Scientist: The target is a restriction endonuclease from Actinomycetes: MAETTSPSRTVHDIVAHIREISTSNHQRGTLFENLMVAYLSTDPTYANRFDKVWRWADWPDAPDRRDDGIDLVARTVEGGYCAIQCKFYEPQHTLRREDIDSFFTASGRAPFTERMIISTTDKWGFNAEKALDQQVKVVCLGLADIADSPIE

The starting minibinder is: MSRRTRIAIYRHETRLDILAQLMAIAAKEANETESRENKAYYKRKFREMRALYLDIYRRLMRTKRAAQ

In silico complex, binder last:
């Protein structure tokens, strides 16, 4: 059986430390978002698809309206934008439809042409999976995907 | 410096920055708590995070030296 523990444990360990040591949900979210900006900027697939990744607060062309549910924005090489939600939950938390509905509403408007959900839980409720299956151009990533990202 | 090397450096430095912030929090909590049990907990977490920090730091230094 292939050994999968050493590089993938580094990301899992950092996420566990964020969960255990951070003093507020805001701090947890900010640290995880920064980790994901680095991941998306450096993973061979996404670094070639996205030419820039921002946290929402840092996006220069952010619309005046503030929308819940979008944590990061990535500019695609085709000139569009990917809206990205980062869900930092306990491992046993089950994602429900209400956790993603505001994201689908906010990201379904211009200028977004793609959508991505990154989550620290692999558990999806039936209604959340049903809602996801009804959307197009949505990529879902879990910790395993991030941990398996090569650095080469 | 190659693009791959710059990517690796950025990824390592981001992880080190996160761990440094968490270590500072754990050190602060250990110093401020009146609970003997909580003090021991935060000191243990600090040591765990420091070990990971040093492992990543060594990886970062190897990457930088290979780029020279």
């Amino acid at each position: 059986m292939a050994e999968t523990t050493s590089p993938s444990r580094t990301v899992h360990d950092i996420v566990a430390h964020i969960r255990e040591i951070s003093t507020s949900n805001h701090q947890r979210g900010t640290l995880f978002e920064n980790l994901m900006v680095a991941y998306l900027s450096t993973d061979p697939t996404y670094a070639n698809r996205f030419d820039k990744v921002w946290r929402w607060a840092d996006w220069p062309d952010a619309p005046d309206r503030r929308d819940d549910g979008i944590d990061l924005v990535a500019r695609t090489v085709e000139g569009g934008y990917c809206a990205i939600q980062c869900k930092f939950y306990e491992p046993q938390h089950t994602l429900r439809r209400e956790d993603i509905d505001s994201f689908f509403t906010a990201s379904g408007r211009a200028p977004f042409t793609e959508r991505m959900i990154i989550s620290t839980t692999d558990k999806w409720g039936f209604n959340a999976e049903k809602a996801l299956d009804q959307q197009v151009k949505v990529v879902c990533l879990g910790l395993a995907d991030i941990a398996d990202s090569p650095i080469e | 410096m190659s693009r791959r090397t710059r990517i690796a450096i950025y990824r390592h430095e981001t992880r080190l920055d996160i761990l440094a912030q968490l270590m500072a929090i754990a050190a602060k909590e250990a110093n401020e708590t009146e609970s003997r049990e909580n003090k021991a907990y935060y000191k243990r977490k600090f040591r765990e995070m420091r070990a990971l920090y040093l492992d990543i730091y060594r990886r970062l230094m190897r990457t930088k030296r290979a780029a020279q």

Colleague: All structures and binding effects here come from computational prediction, not laboratory measurement.

Scientist: With Arg4Lys+Ala26Phe in the binder's first helix, is predicted binding stronger or weaker?

Colleague: Weaker. Lys4 loses arginine's contact with target Glu152, and Phe26 only grazes target Asn48, where alanine grazed target Ile21. The binder sits differently, and either replacement could be responsible.

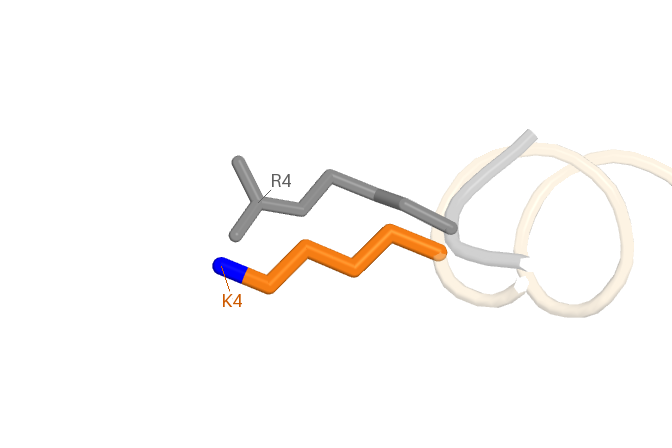
Arg4Lys, with the old binder laid onto the new pose and no target residue near enough to draw (close-ups show old side chains gray, new ones orange, target residues blue). Throughout, dashed lines are the polar contacts of just the one model drawn; a bond that most other predictions lack is treated as absent in the text.

Scientist: Consider Ile7Met+Ile25Val. Does it raise, lower or preserve predicted binding?

Colleague: Lowers it sharply, leaving no reliable pose. These first-helix isoleucines lay against target Thr42 and Ile21, respectively. Shorter valine may no longer reach its partner, but the effects can't be separated.

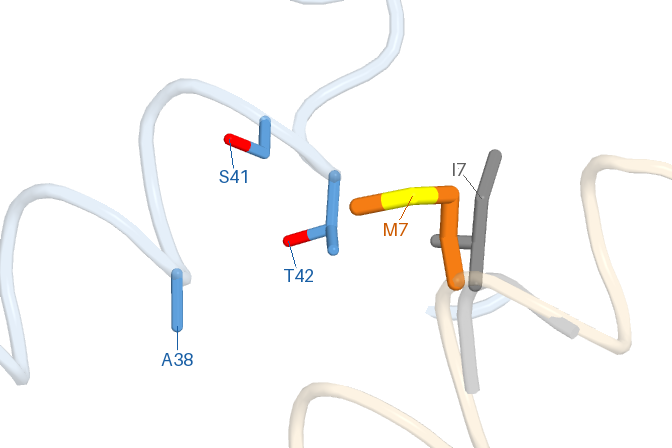
Ile7Met, laid onto the earlier pose, beside target Ala38, Ser41 and Thr42.

Scientist: Could Gln21Ile+Met49Ser weaken the interaction?

Colleague: Unlikely; it is predicted to strengthen it. In the second helix, Ser49 trades methionine's packing against target His17 and Ile21 for a hydrogen bond to His17. Binder Ile21, in the first, brushes target Gln27 and Leu31, and may suit that leucine better than glutamine did. This becomes the best design so far.

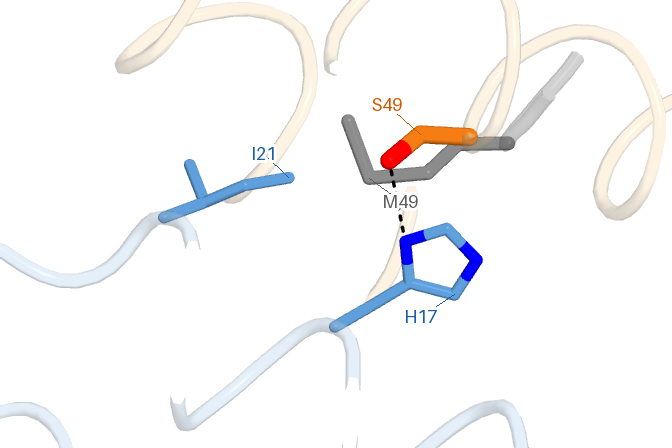
Met49Ser with target His17 and Ile21.

Scientist: Up, down or flat: predicted binding after Thr14Ile+Ser49Glu?

Colleague: Far down, with no dependable placement. First-helix Thr14 rested on target Ala38, and Ser49 bonded to target His17. Isoleucine might crowd that spot, or glutamate's charge might clash with nearby target acids.

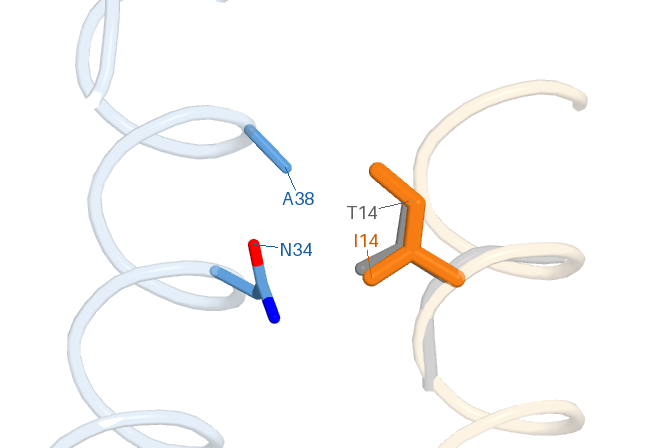
Thr14Ile, laid onto the earlier pose, beside target Asn34 and Ala38.

Scientist: Would Ala26His+Lys45Asn make a stronger or weaker binder?

Colleague: Much weaker in the prediction, and its position is uncertain. Ala26 only skimmed target Ile21, but second-helix Lys45 lay against it and formed a salt bridge with target Glu20. Short, neutral asparagine cannot supply that bridge, a plausible cause.

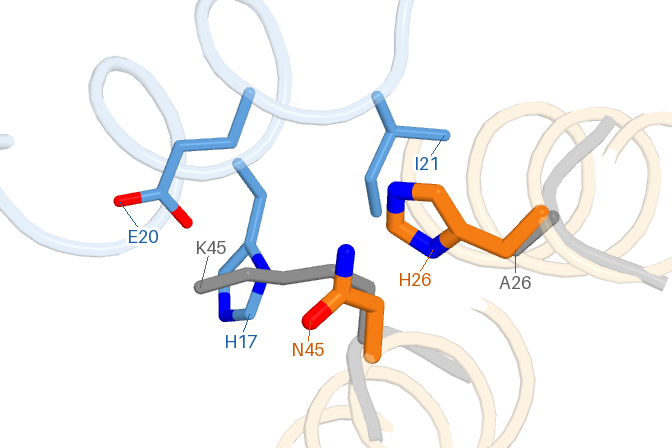
Lys45Asn and Ala26His, laid onto the earlier pose, with target His17, Glu20 and Ile21.

Scientist: Take Arg15Tyr+Leu22Thr, both in the first helix. What happens to modelled binding?

Colleague: It drops steeply. Tyr15 keeps target Thr10 and Ile14 and adds Leu35, but loses a hydrogen bond to the backbone of Glu152. Thr22 retains target His17 and Ile21 while giving up Ile18 and Leu31. I suspect this hydrophobic patch needs leucine's reach.

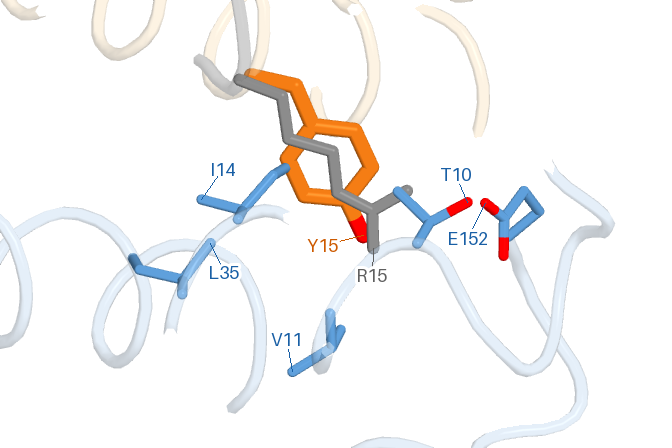
Arg15Tyr with target Thr10, Val11, Ile14, Leu35 and Glu152.

Scientist: Could Arg3Gln+Tyr10Asn weaken the interaction?

Colleague: Yes, a large loss is predicted. Early in the first helix, Arg3 only brushed target Ala47, and glutamine has no lasting contact. Tyr10 covered target Ala38 and Thr42, whereas asparagine scarcely reaches Thr42, so the missing ring is the likelier cause. Binder Arg15 also loses its bond to target Glu152.

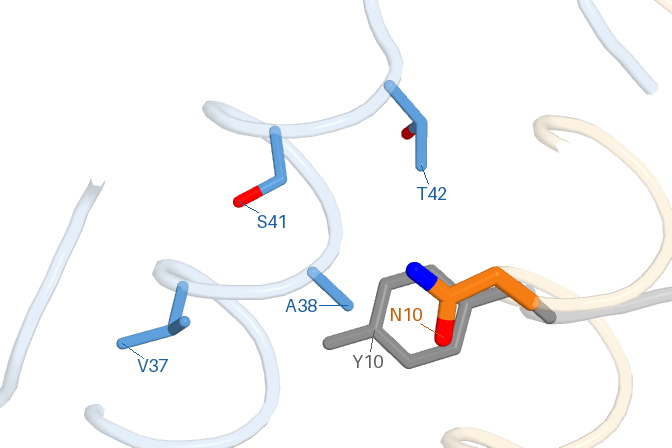
Tyr10Asn with target Val37, Ala38, Ser41 and Thr42.

Scientist: Is computed binding up, down or flat after Arg11Lys+Glu29Gln?

Colleague: Down. Both sit in the first helix, and Gln29 meets target Thr23 as glutamate did. Lys11 still lies against target Thr42 and Ile151, but lacks arginine's hydrogen bonds to Thr42 and Ser149, and may be too slender to compensate.

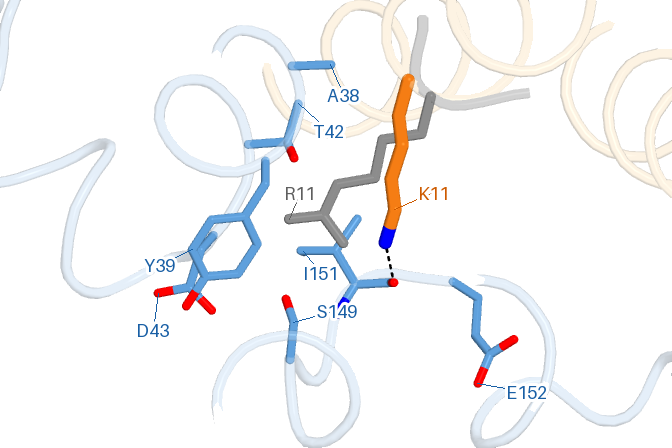
Arg11Lys with target Ala38, Tyr39, Thr42, Asp43, Ser149, Ile151 and Glu152.

Scientist: With Arg11Trp+Arg15Gln, would you expect a stronger or weaker binder?

Colleague: Stronger, by prediction. Trp11 gives up arginine's hydrogen bonds but keeps target Thr42 and Ile151 and adds Val11, Leu35, Ala38 and Tyr39. Gln15 retains only target Ile14. A broad ring filling a largely nonpolar pocket probably explains the gain, though it isn't tested alone. Both replacements join the best design so far.

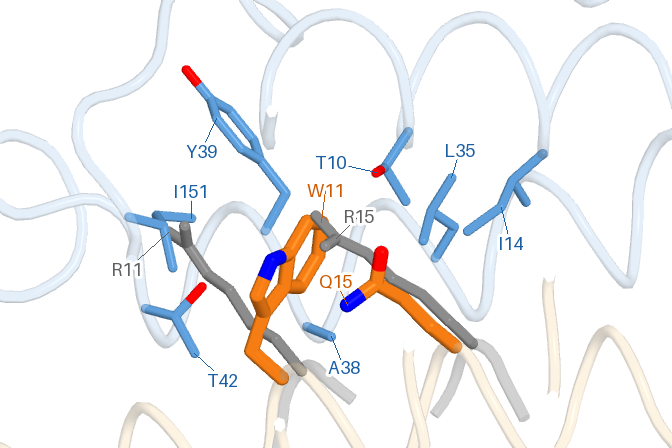
Arg11Trp and Arg15Gln with target Thr10, Ile14, Leu35, Ala38, Tyr39, Thr42 and Ile151.

Scientist: Consider Ile7Ala+Ile21Phe. Does it raise, lower or preserve predicted binding?

Colleague: Preserves it. Ala7 still meets target Thr42, and Phe21 adds target Gln27 to Leu31. Both positions seem tolerant of size, which casts more suspicion on Ile25Val earlier. Neither replacement is kept.

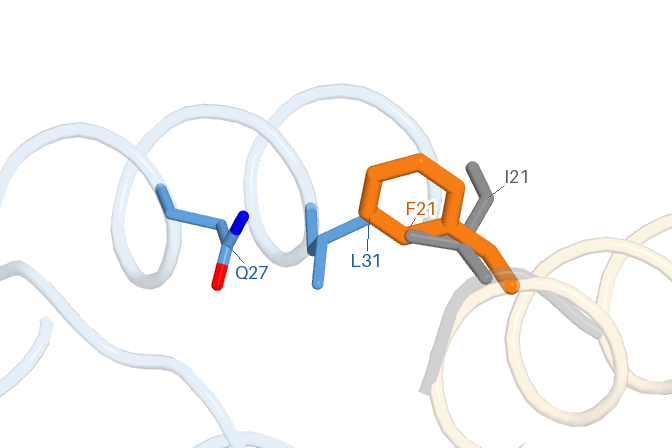
Ile21Phe with target Gln27 and Leu31.

Scientist: Could Ser35Asp+Ser49Met weaken the interaction?

Colleague: Unlikely; the prediction stays similar, and neither is adopted. Binder position 35, in the loop, has no stable target contact either way. Met49 swaps the bond to target His17 for packing against His17 and Ile21. This hints that Gln21Ile mattered more in the earlier gain, although the background has changed.

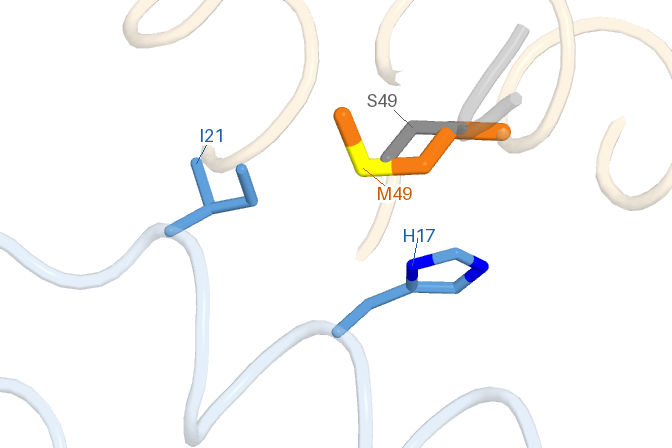
Ser49Met with target His17 and Ile21.

Scientist: Up, down or flat: modelled binding after Gln15Glu+Arg59Lys?

Colleague: Flat, so neither stays. Glu15 rests on target Ile14 as glutamine did. Late in the second helix, Arg59 hydrogen-bonded to target Thr10 and the backbone of Thr5, while lysine just grazes Thr10. Those bonds appear dispensable, perhaps because they are exposed to water.

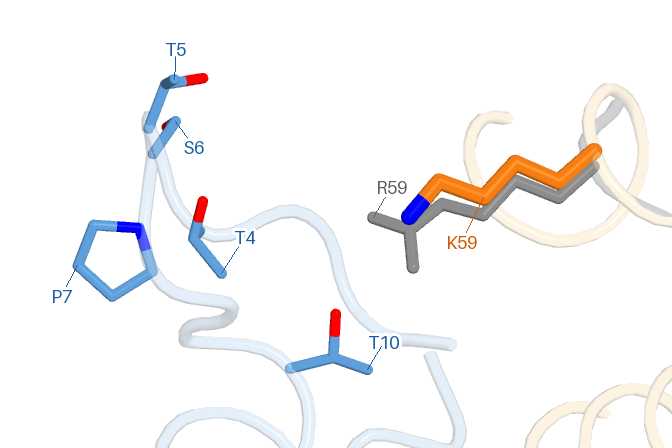
Arg59Lys with target Thr4, Thr5, Ser6, Pro7 and Thr10.

Scientist: Would Ile7Arg+Ala26Glu give stronger or weaker predicted binding?

Colleague: Neither; it is comparable and isn't carried forward. Arg7 keeps target Thr42 and hydrogen-bonds to Asn48 and the backbone of Ala47. Glu26 bonds to target His17 and leans on Ile21. However, binder Ile21 and Leu22 both lose target Leu31, possibly cancelling the gains.

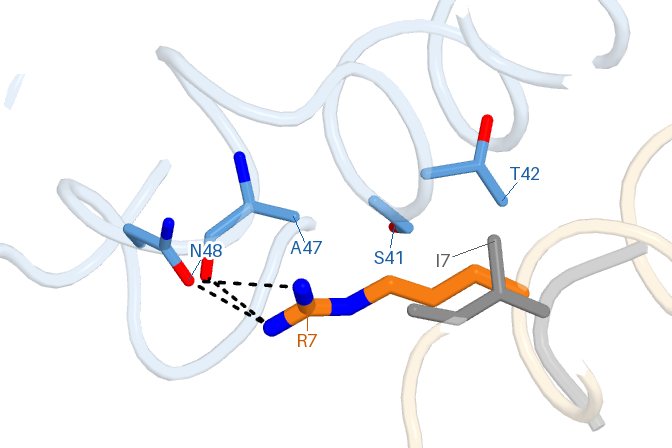
Ile7Arg with target Ser41, Thr42, Ala47 and Asn48.

Scientist: Consider Ser49Met+Arg59Glu. What does it do to computed binding?

Colleague: Preserves it, and the best design so far stands. Met49 again lies against target His17 and Ile21, while Glu59 loses all steady target contact. That reinforces the impression that Arg59 contributes little.

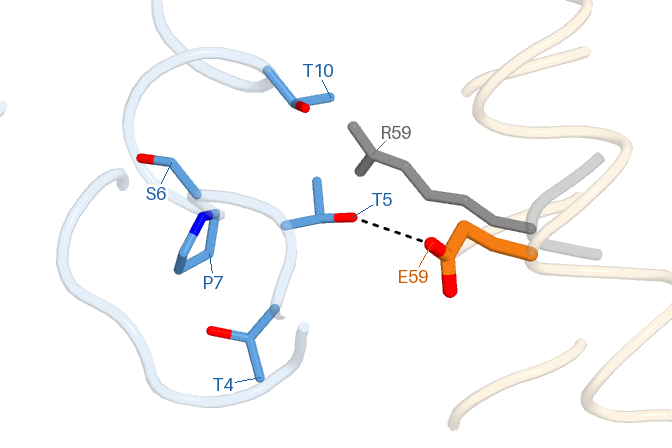
Arg59Glu with target Thr4, Thr5, Ser6, Pro7 and Thr10.

Scientist: Could Ile18Phe+Asp55Ser weaken the interaction?

Colleague: Yes, severely, by prediction. Second-helix Ser55 bonds to target Thr5, which aspartate only skimmed. First-helix Phe18 keeps target Leu35 but exchanges target Ile18 for Leu31 and Asn34. Binder Tyr10, Trp11 and Ile21 each lose contacts, suggesting the ring pushes the helix out of place.

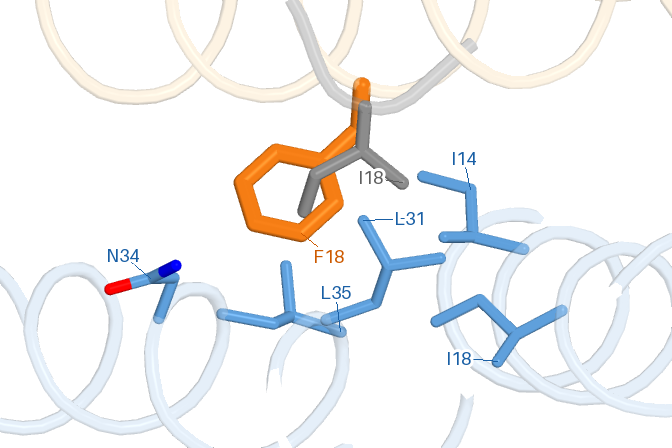
Ile18Phe with target Ile14, Ile18, Leu31, Asn34 and Leu35.

Scientist: Is predicted binding up, down or flat after Tyr10Phe+Ile18Ala?

Colleague: Down. Phe10 keeps target Ala38 and Ser41 but loses Thr42. Ala18 leaves target Ile18 and Leu35 and hardly reaches Leu31. It may leave a cavity, though the missing tyrosine hydroxyl could also matter.

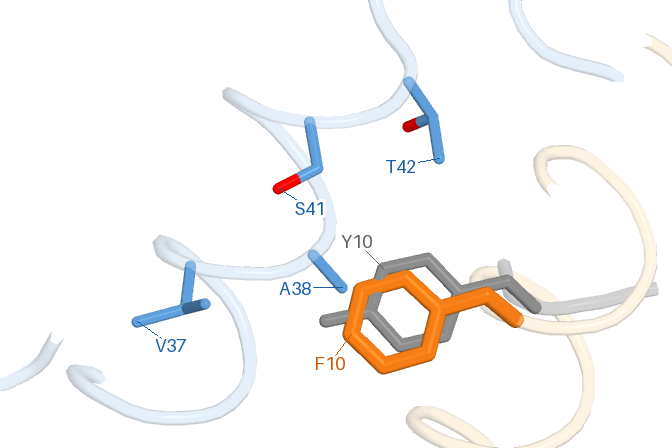
Tyr10Phe with target Val37, Ala38, Ser41 and Thr42.

Scientist: Which design is best overall?

Colleague: The one carrying Arg11Trp+Arg15Gln+Gln21Ile+Met49Ser, with a confidently modelled interface and better predicted binding than the start: MSRRTRIAIYWHETQLDILAILMAIAAKEANETESRENKAYYKRKFRESRALYLDIYRRLMRTKRAAQ

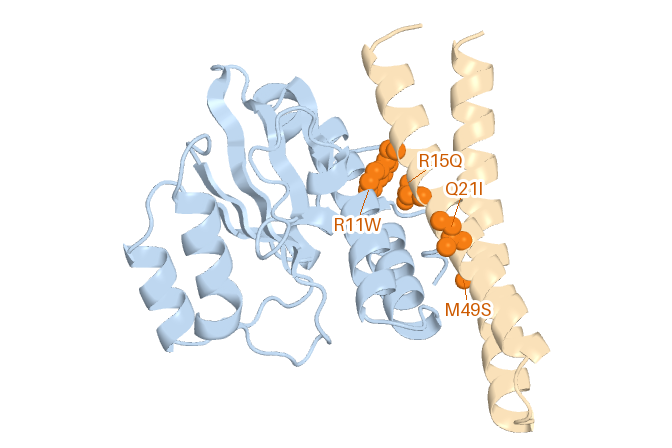
The final complex, target pale blue and binder pale orange, with side chains that differ from the start as orange spheres.

Scientist: What does this target want from a binder?

Colleague: The predictions favor a largely nonpolar face on the first helix: tryptophan at 11 in the pocket by target Leu35, Tyr39 and Ile151, tyrosine at 10 over target Ala38, and medium aliphatic side chains at 18 and 22 against target Ile18 and its neighbors. They also favor a hydrophobic residue at 21 and keeping Thr14, Ile25 and Lys45, which pairs with target Glu20.

Binder positions 7 and 59 are permissive, 15 accepts glutamine or glutamate, and 49 takes serine or methionine. Extra peripheral hydrogen bonds bring no evident benefit. The predictions argue against shrinking 10, 22 or 25, resizing 18, putting lysine at 11 or glutamate at 49, and removing the charge at 45. Since every variant pairs two replacements, these individual preferences remain inferences.